The target is an Fe-S metabolism associated domain from Actinomycetes: MPPSIPLALAEIIDDFQALEEKERLQLLLEFSRTLPPLPDRLANHLELLEQVVECQSPLFLTIEKADDGAVQLFFSAPAEAPTTRGFASVLYEGLNGRSVAEILAVPDDMPENSV

The starting binder is an 82-residue minibinder: SFFFYFFEDSEDEVREILSPLAEYLEKQGEIVPRYGETGKELKKLLAAGDKESFLKAVEIIDKSNMKMFRRFKREVYENLNN

Predicted structure:
Amino acid sequence: MPPSIPLALAEIIDDFQALEEKERLQLLLEFSRTLPPLPDRLANHLELLEQVVECQSPLFLTIEKADDGAVQLFFSAPAEAPTTRGFASVLYEGLNGRSVAEILAVPDDMPENSV
Amino acid sequence: SFFFYFFEDSEDEVREILSPLAEYLEKQGEIVPRYGETGKELKKLLAAGDKESFLKAVEIIDKSNMKMFRRFKREVYENLNN
């Protein structure tokens, strides 16, 4: 079975691939600006999020599964790191609400191969 | 990669993004020393002025995004895969 990429993520990748470099950078910065803030229950309790120690910039995430199986994504990244924050926003817009199986089916090298 | 790998035509714009990031990370080193080390490395690479050093700075950030994605999938697999 070939891996499938959820429609919302595939559309975002297509948008980036259709643009020239400078326009791709501007699109990434727009995603950075639109990353949803954490809900208050998490924003006031950052100990509930996992710090991504592998990142060279501060990045926190947590994931929750709703009763219907939809995965809810919560990212926090500083505005001073807009490329990291923009990438987190792309993952949010492309994968929030998808199932575990749909998310795991996305290839591990998607960020490298989306060009 | 799709975020930084093809920024050669946008070098000046990317430098304008990376310089404040390097300053921010250097200050974060007061709390987490590893971020401070990254900030200093980015400043050194950006100050060198040559293309090779610039691309090394971009690579640092690009690898971080790949690590974020792989960590995210690992969290989904380990914590939600039932």
């Amino acid at each position: 079975m070939p891996p499938s990429i959820p429609l919302a993520l595939a559309e975002i990748i297509d948008d980036f691939q259709a643009l020239e470099e400078k326009e791709r950078l501007q699109l990434l910065l727009e995603f950075s600006r639109t990353l949803p803030p954490l809900p208050d229950r998490l924003a006031n309790h950052l100990e509930l999020l996992e710090q991504v120690v592998e990142c060279q910039s501060p990045l926190f995430l947590t994931i929750e599964k709703a009763d219907d199986g939809a995965v809810q994504l919560f990212f926090s990244a500083p505005a001073e790191a807009p490329t990291t924050r923009g990438f987190a926003s792309v993952l949010y817009e492309g994968l929030n609400g998808r199932s575990v199986a749909e998310i795991l089916a996305v290839p591990d090298d998607m960020p490298e191969n989306s060009v | 990669s799709f975020f930084f790998y093809f920024f050669e035509d946008s070098e000046d714009e990317v430098r304008e993004i990376l310089s404040p990031l390097a300053e921010y990370l250097e200050k974060q080193g007061e709390i987490v020393p590893r971020y401070g080390e990254t900030g200093k490395e980015l400043k050194k690479l950006l100050a060198a002025g040559d293309k090779e050093s610039f691309l090394k700075a971009v690579e640092i950030i690009d690898k971080s995004n790949m690590k974020m994605f792989r960590r995210f999938k690992r969290e989904v697999y380990e914590n939600l895969n039932n």

The binder's third helix lies along a hydrophobic groove lined by target I63, L73, F87, L91, L95, I103 and L104, with the acidic E50, E54 and D108 at its edges. The first two helices gather around the target loop from V53 to P58, and the first also reaches target L25, L29 and P78 to P82. The binder's N-terminal tail lies near the target's first helices and C-terminus. All structures and binding effects here are computed, not measured, and may be mistaken.

Each trial is compared with the reference, the best design so far, which is initially the starting binder. Mutations always refer to the binder.

## Trial 1: S64M

S64M leaves predicted affinity about the same. In the third helix, serine packs against target Q56 and hydrogen-bonds to its backbone. Methionine gives up that bond but extends the packing to S57. Meanwhile, binder R34 loses its hydrogen bonds to the same target loop, so gains and losses may cancel. The reference stands.

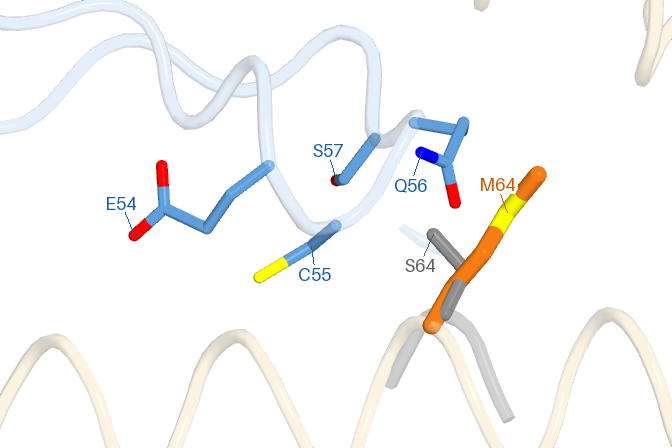
S64M beside target E54, C55, Q56 and S57, with the old side chain gray, the new one orange and target residues blue. Dashes in these pictures mark polar contacts in a single prediction; the text follows the consensus of the predictions, so the two can differ.

## Trial 2: F2P

The calculation is indifferent to F2P, which is not kept. This tail phenylalanine packs on target F16, S114 and V115 and makes a backbone hydrogen bond with P111. Proline, which has no amide hydrogen to donate, only packs on target I13. The original contacts appear to contribute little.

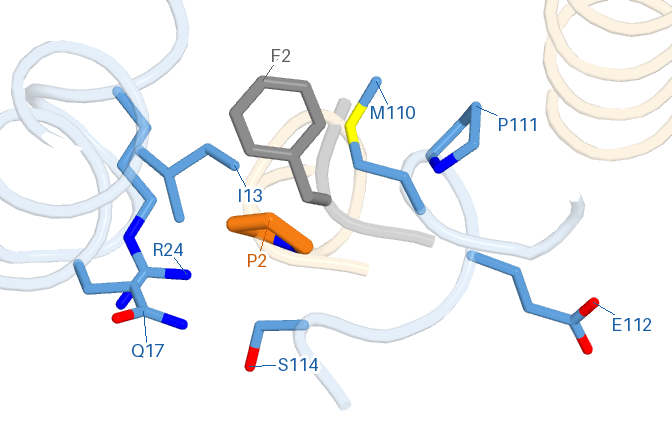
F2P with target I13, Q17, R24, M110, P111, E112 and S114.

## Trial 3: F4M/L25N

With F4M/L25N, predicted affinity is far lower, and the pair is discarded. Tail position 4 has no steady target contact as either residue. Binder L25, in the first helix, grazes target Q56, S57 and P58; asparagine loses that touch, and the pose shifts. A polar residue here may disturb the packing of the binder's helices, although the two mutations are not separated.

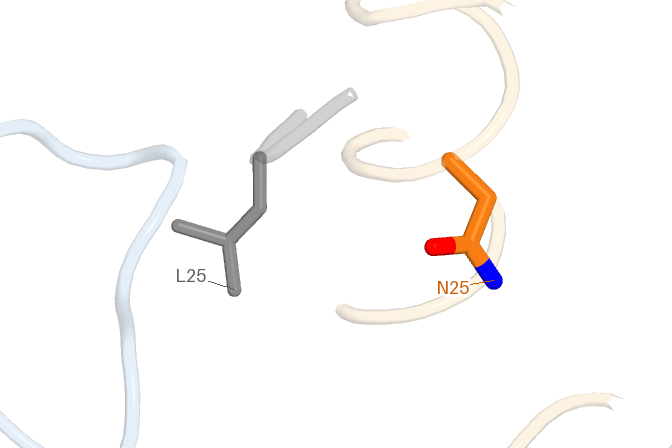
L25N, with the old binder laid onto the new pose and no target residue close enough to draw.

## Trial 4: F6R/N81R

F6R/N81R makes no appreciable difference to predicted affinity. Binder F6 only brushes target E21 and R24, and arginine brushes E21 without forming a salt bridge. At the binder's other end, N81 packs on target V100 and L104, whereas arginine finds no steady partner. Both positions seem peripheral, and neither mutation is retained.

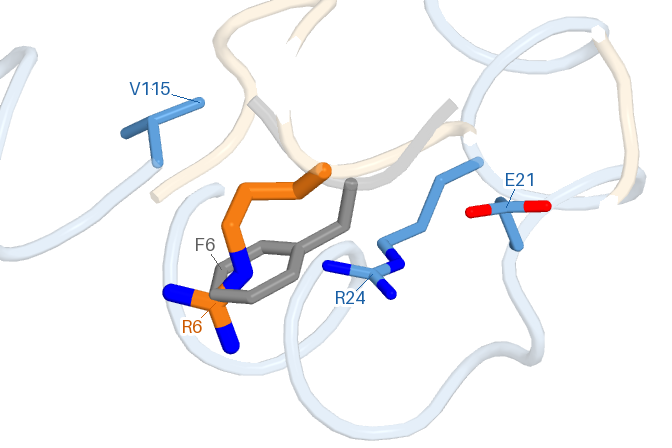
F6R near target E21, R24 and V115.

## Trial 5: R70Q

R70Q is neither favored nor disfavored, so the reference is unchanged. This third-helix arginine makes only glancing contact with target D108, and glutamine has no steady contact. Lying near an opposite charge evidently does not make a residue important.

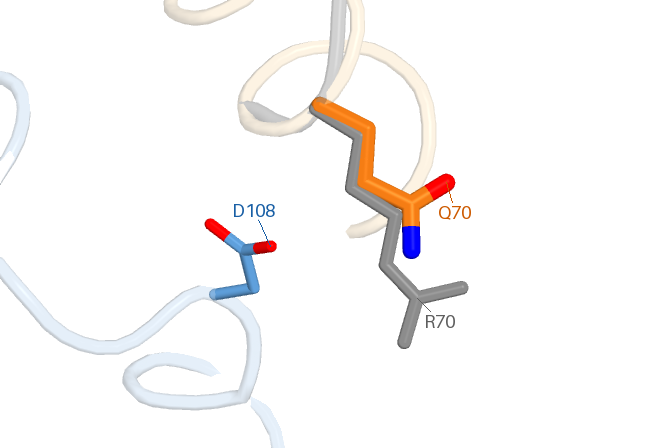
R70Q near target D108.

## Trial 6: I60L

Predicted affinity holds level with I60L, which is set aside. Both isomers sit in the third helix at the fringe of target Q56. Some contacts of the binder's N-terminal region disappear and binder S64 gains packing on target C55, with no clear net effect.

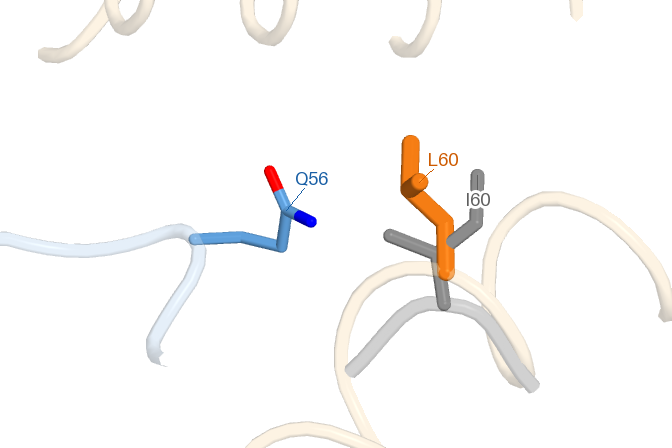
I60L beside target Q56.

## Trial 7: F72V

F72V is favored by the calculation and becomes the reference. Phenylalanine projects from the third helix into the groove, against target I63, L73, L95 and I103. The smaller valine packs on target F75 instead, and binder M68 gains contacts with target F75 and L91. A plausible reading is that the ring holds the helix slightly out of the groove, while valine lets its neighbors settle in. A hydrophobic pocket does not always suit the larger side chain.

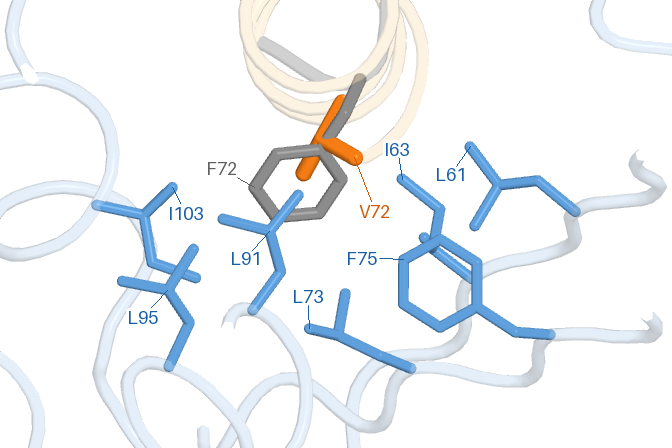
F72V among target L61, I63, L73, F75, L91, L95 and I103.

## Trial 8: Y24F/R34K

Predicted affinity is higher with Y24F/R34K, and both mutations join F72V in the reference. In the first helix, phenylalanine keeps tyrosine's packing on target P58, P78 and E80, so the hydroxyl seems dispensable against this proline-rich patch. In the second, lysine keeps arginine's hydrogen bond to the backbone of target V53 but loses that to C55. Binder L25 now packs on target S57. These modest changes do not clearly explain the gain, and neither mutation can be credited alone.

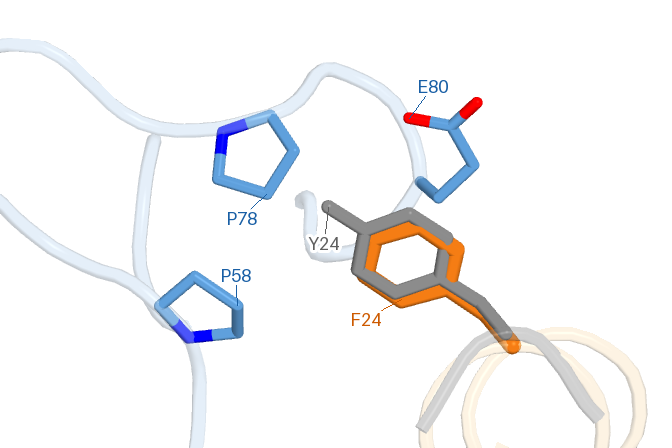
Y24F against target P58, P78 and E80.

## Trial 9: S64D

S64D yields much the same predicted affinity and is not adopted. Like serine, aspartate hydrogen-bonds to the backbone of target Q56, and it adds a bond to the backbone of S57 and packing on C55. The cost of stripping water from a carboxylate may offset these additions.

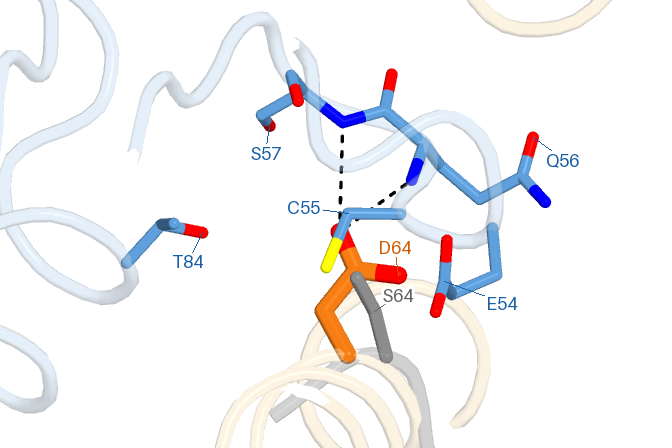
S64D with target E54, C55, Q56, S57 and T84.

## Trial 10: F2I

F2I is neutral in the calculation, leaving the reference in place. Phenylalanine here spreads over target I13, F16, F87, P111, S114 and V115. Isoleucine keeps the backbone hydrogen bond with P111 and packs only on P111 and N113, while binder F3 picks up target F16, V90 and M110. The tail seems able to trade one arrangement for another.

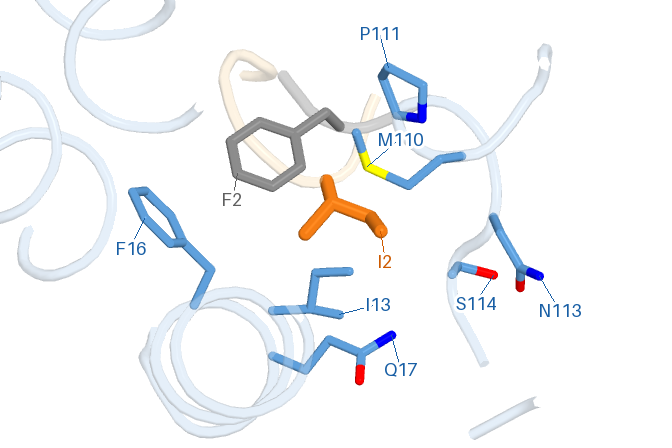
F2I with target I13, F16, Q17, M110, P111, N113 and S114.

## Trial 11: S64M

S64M, now on the F72V/Y24F/R34K background, gives higher predicted affinity and is carried forward. Methionine replaces serine's hydrogen bond to the backbone of target Q56 with packing across C55, Q56 and S57. Binder K67 also gains packing on target C55 and a hydrogen bond to Q56, although binder K34 loses its bond to target V53.

In trial 1 the same mutation was neutral, and methionine did not pack on C55. The intervening mutations may have positioned the helix so that a long, flexible side chain fits this loop better.

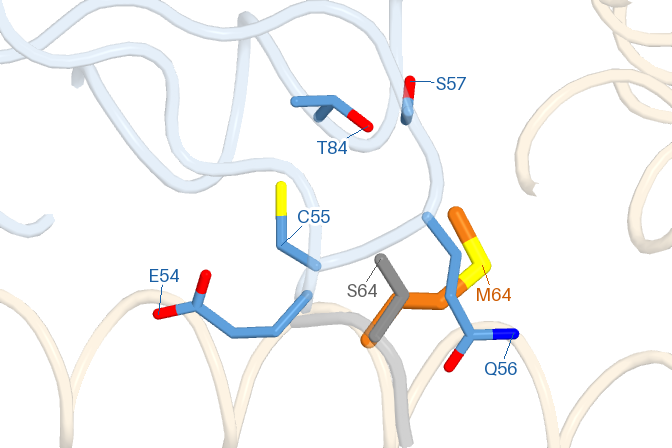
S64M with target E54, C55, Q56, S57 and T84.

## Trial 12: F2W/F24K

The calculation strongly disfavors F2W/F24K, and the pair is dropped. Binder F2 hardly touches the target in the current reference, whereas tryptophan packs on target F87, V90, M110 and P111. At position 24, lysine keeps target P58 but loses P78 and E80, and binder L21 loses target A81. Since position 2 tolerated earlier substitutions, losing the ring at 24 is the likelier cause, though it is not tested alone.

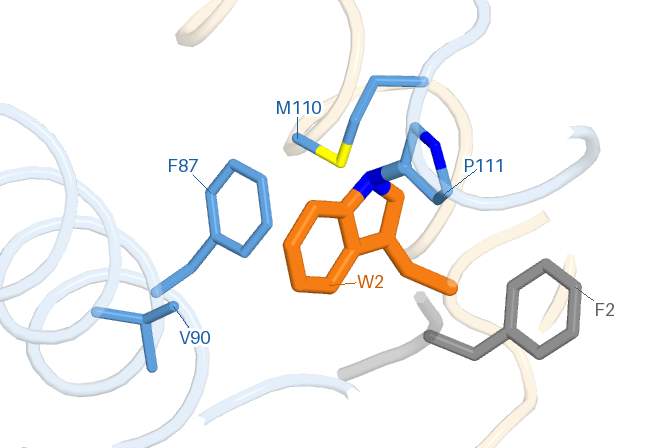
F2W with target F87, V90, M110 and P111, the old binder laid onto the new pose.

## Trial 13: L18H

Predicted affinity falls steeply with L18H, which is rejected. This first-helix leucine only skims target T83, and histidine has no steady target contact. Yet the pose shifts, and binder I17 loses target L25. So slight a direct contact hardly explains the result; leucine may instead support the binder's own hydrophobic core.

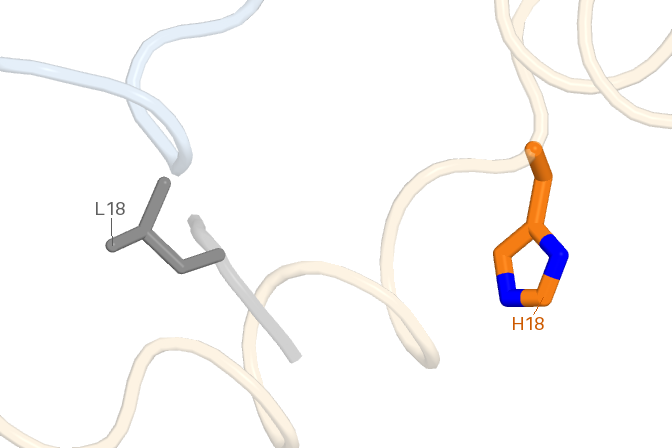
L18H, with the old binder laid onto the new pose and no target residue near enough to show.

## Trial 14: F69M

F69M is heavily disfavored by the calculation, so phenylalanine stays. From the third helix, its ring packs on target F87, L91, L95, V106, D108 and M110. Methionine keeps L95, V106 and D108 but loses the rest. Although also hydrophobic, its narrow chain apparently cannot fill a pocket suited to a broad ring. Reducing bulk thus has opposite predicted effects at positions 69 and 72.

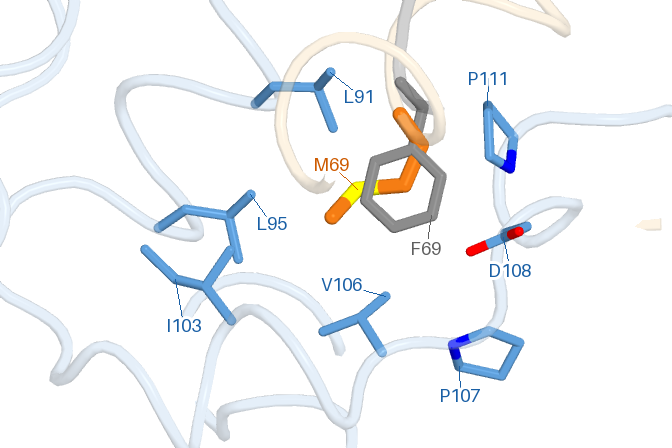
F69M among target L91, L95, I103, V106, P107, D108 and P111.

## Trial 15: Y77W

Y77W brings no real change in predicted affinity and is not kept. Near the end of the third helix, tyrosine and tryptophan both rest on target L104. The larger ring finds no additional partner.

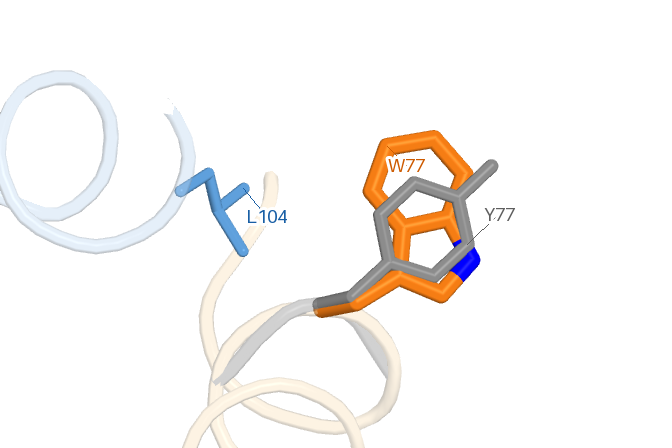
Y77W against target L104.

## Trial 16: D9K/K73W

For D9K/K73W, predicted affinity is much lower, and the reference stands. Binder D9, in the tail, makes a backbone hydrogen bond to target E21 despite their like charges. Binder K73, in the third helix, packs on target L104, hydrogen-bonds to the backbone of L104 and V106, and forms a salt bridge with D108.

The variant cannot be placed reliably, so its contacts are unknown. Tryptophan could not reproduce lysine's charged network, which makes K73W the stronger suspect, but D9K may contribute.

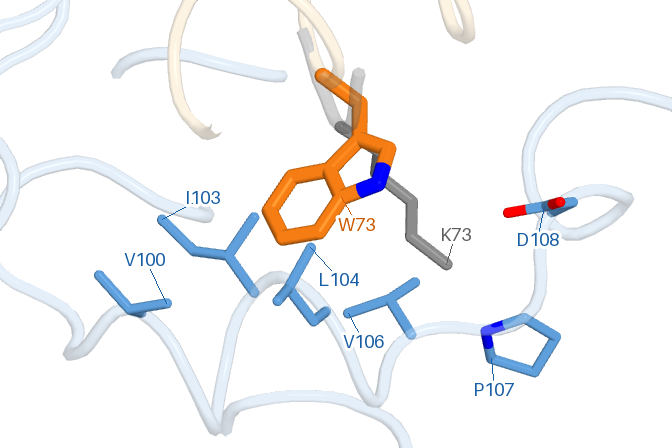
K73W with target V100, I103, L104, V106, P107 and D108, the variant laid onto the earlier design's pose.

## Trial 17: N65A/R71N

N65A/R71N lowers predicted affinity and is discarded. Both positions lie in the third helix. Alanine preserves asparagine's packing on target F87. At 71, asparagine still packs on target V52, but arginine's salt bridges with E50 and E54 give way to a hydrogen bond with E54. Losing a positive charge at this acidic edge is the probable cause, though the effect of N65A is not separated.

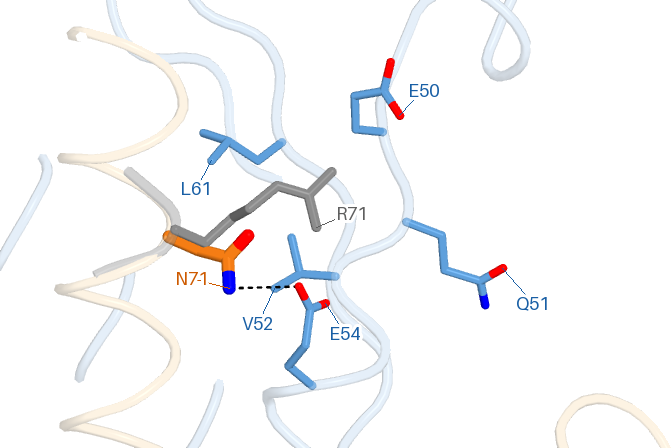
R71N with target E50, Q51, V52, E54 and L61.

## Trial 18: Y77F

With Y77F, predicted affinity is essentially unchanged, and tyrosine is retained. Phenylalanine packs on target L104 just as tyrosine and tryptophan do, suggesting that any of these rings can cover it.

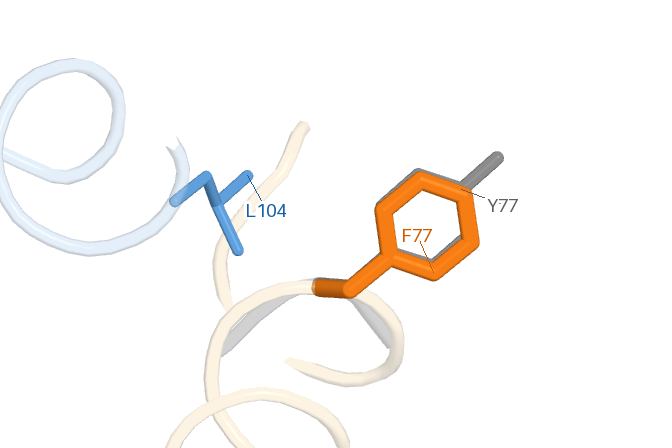
Y77F against target L104.

## The final design

The best design is the reference from trial 11. It carries Y24F/R34K/S64M/F72V, has a confidently modelled interface, and is far higher in predicted affinity than the start.

Its sequence is: SFFFYFFEDSEDEVREILSPLAEFLEKQGEIVPKYGETGKELKKLLAAGDKESFLKAVEIIDKMNMKMFRRVKREVYENLNN

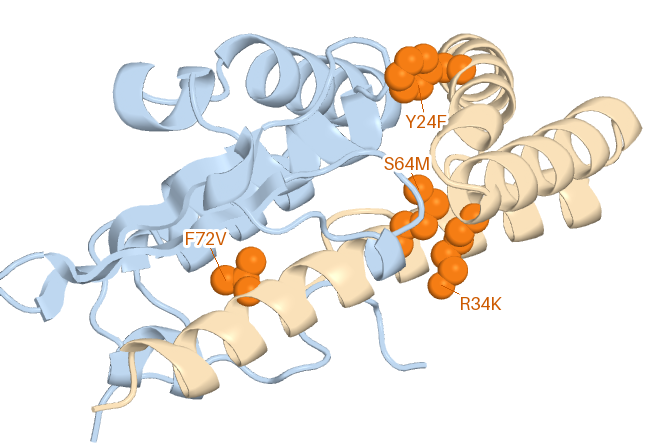
The final complex, with the target pale blue, the binder pale orange and side chains that differ from the start as orange spheres.

The predictions favor a third helix whose hydrophobic side chains match the groove in size: a broad ring at binder position 69 against target F87, L91 and M110, and a small valine at 72. Binder M68, V76 and L80 complete this face, though they were not varied. In the final background, methionine at 64 suits the target's C55 to S57 loop.

At the groove's edges, the predictions appear to favor long, positive side chains, with binder R71 facing target E50 and E54, and binder K73 facing target D108. They also point to an aromatic ring at binder position 24 over target P58 and P78. These inferences rest on paired mutations, as does the choice of lysine at 34.

Binder positions 2, 60, 70 and 77 tolerate the single substitutions tried but offer no predicted gain. The changes to avoid are a return to phenylalanine at 72, loss of the ring at 69 or probably 24, and probably loss of charge at 71 or 73. The predictions also argue against polar replacements for binder L18 and probably L25, even though these leucines contact the target only lightly.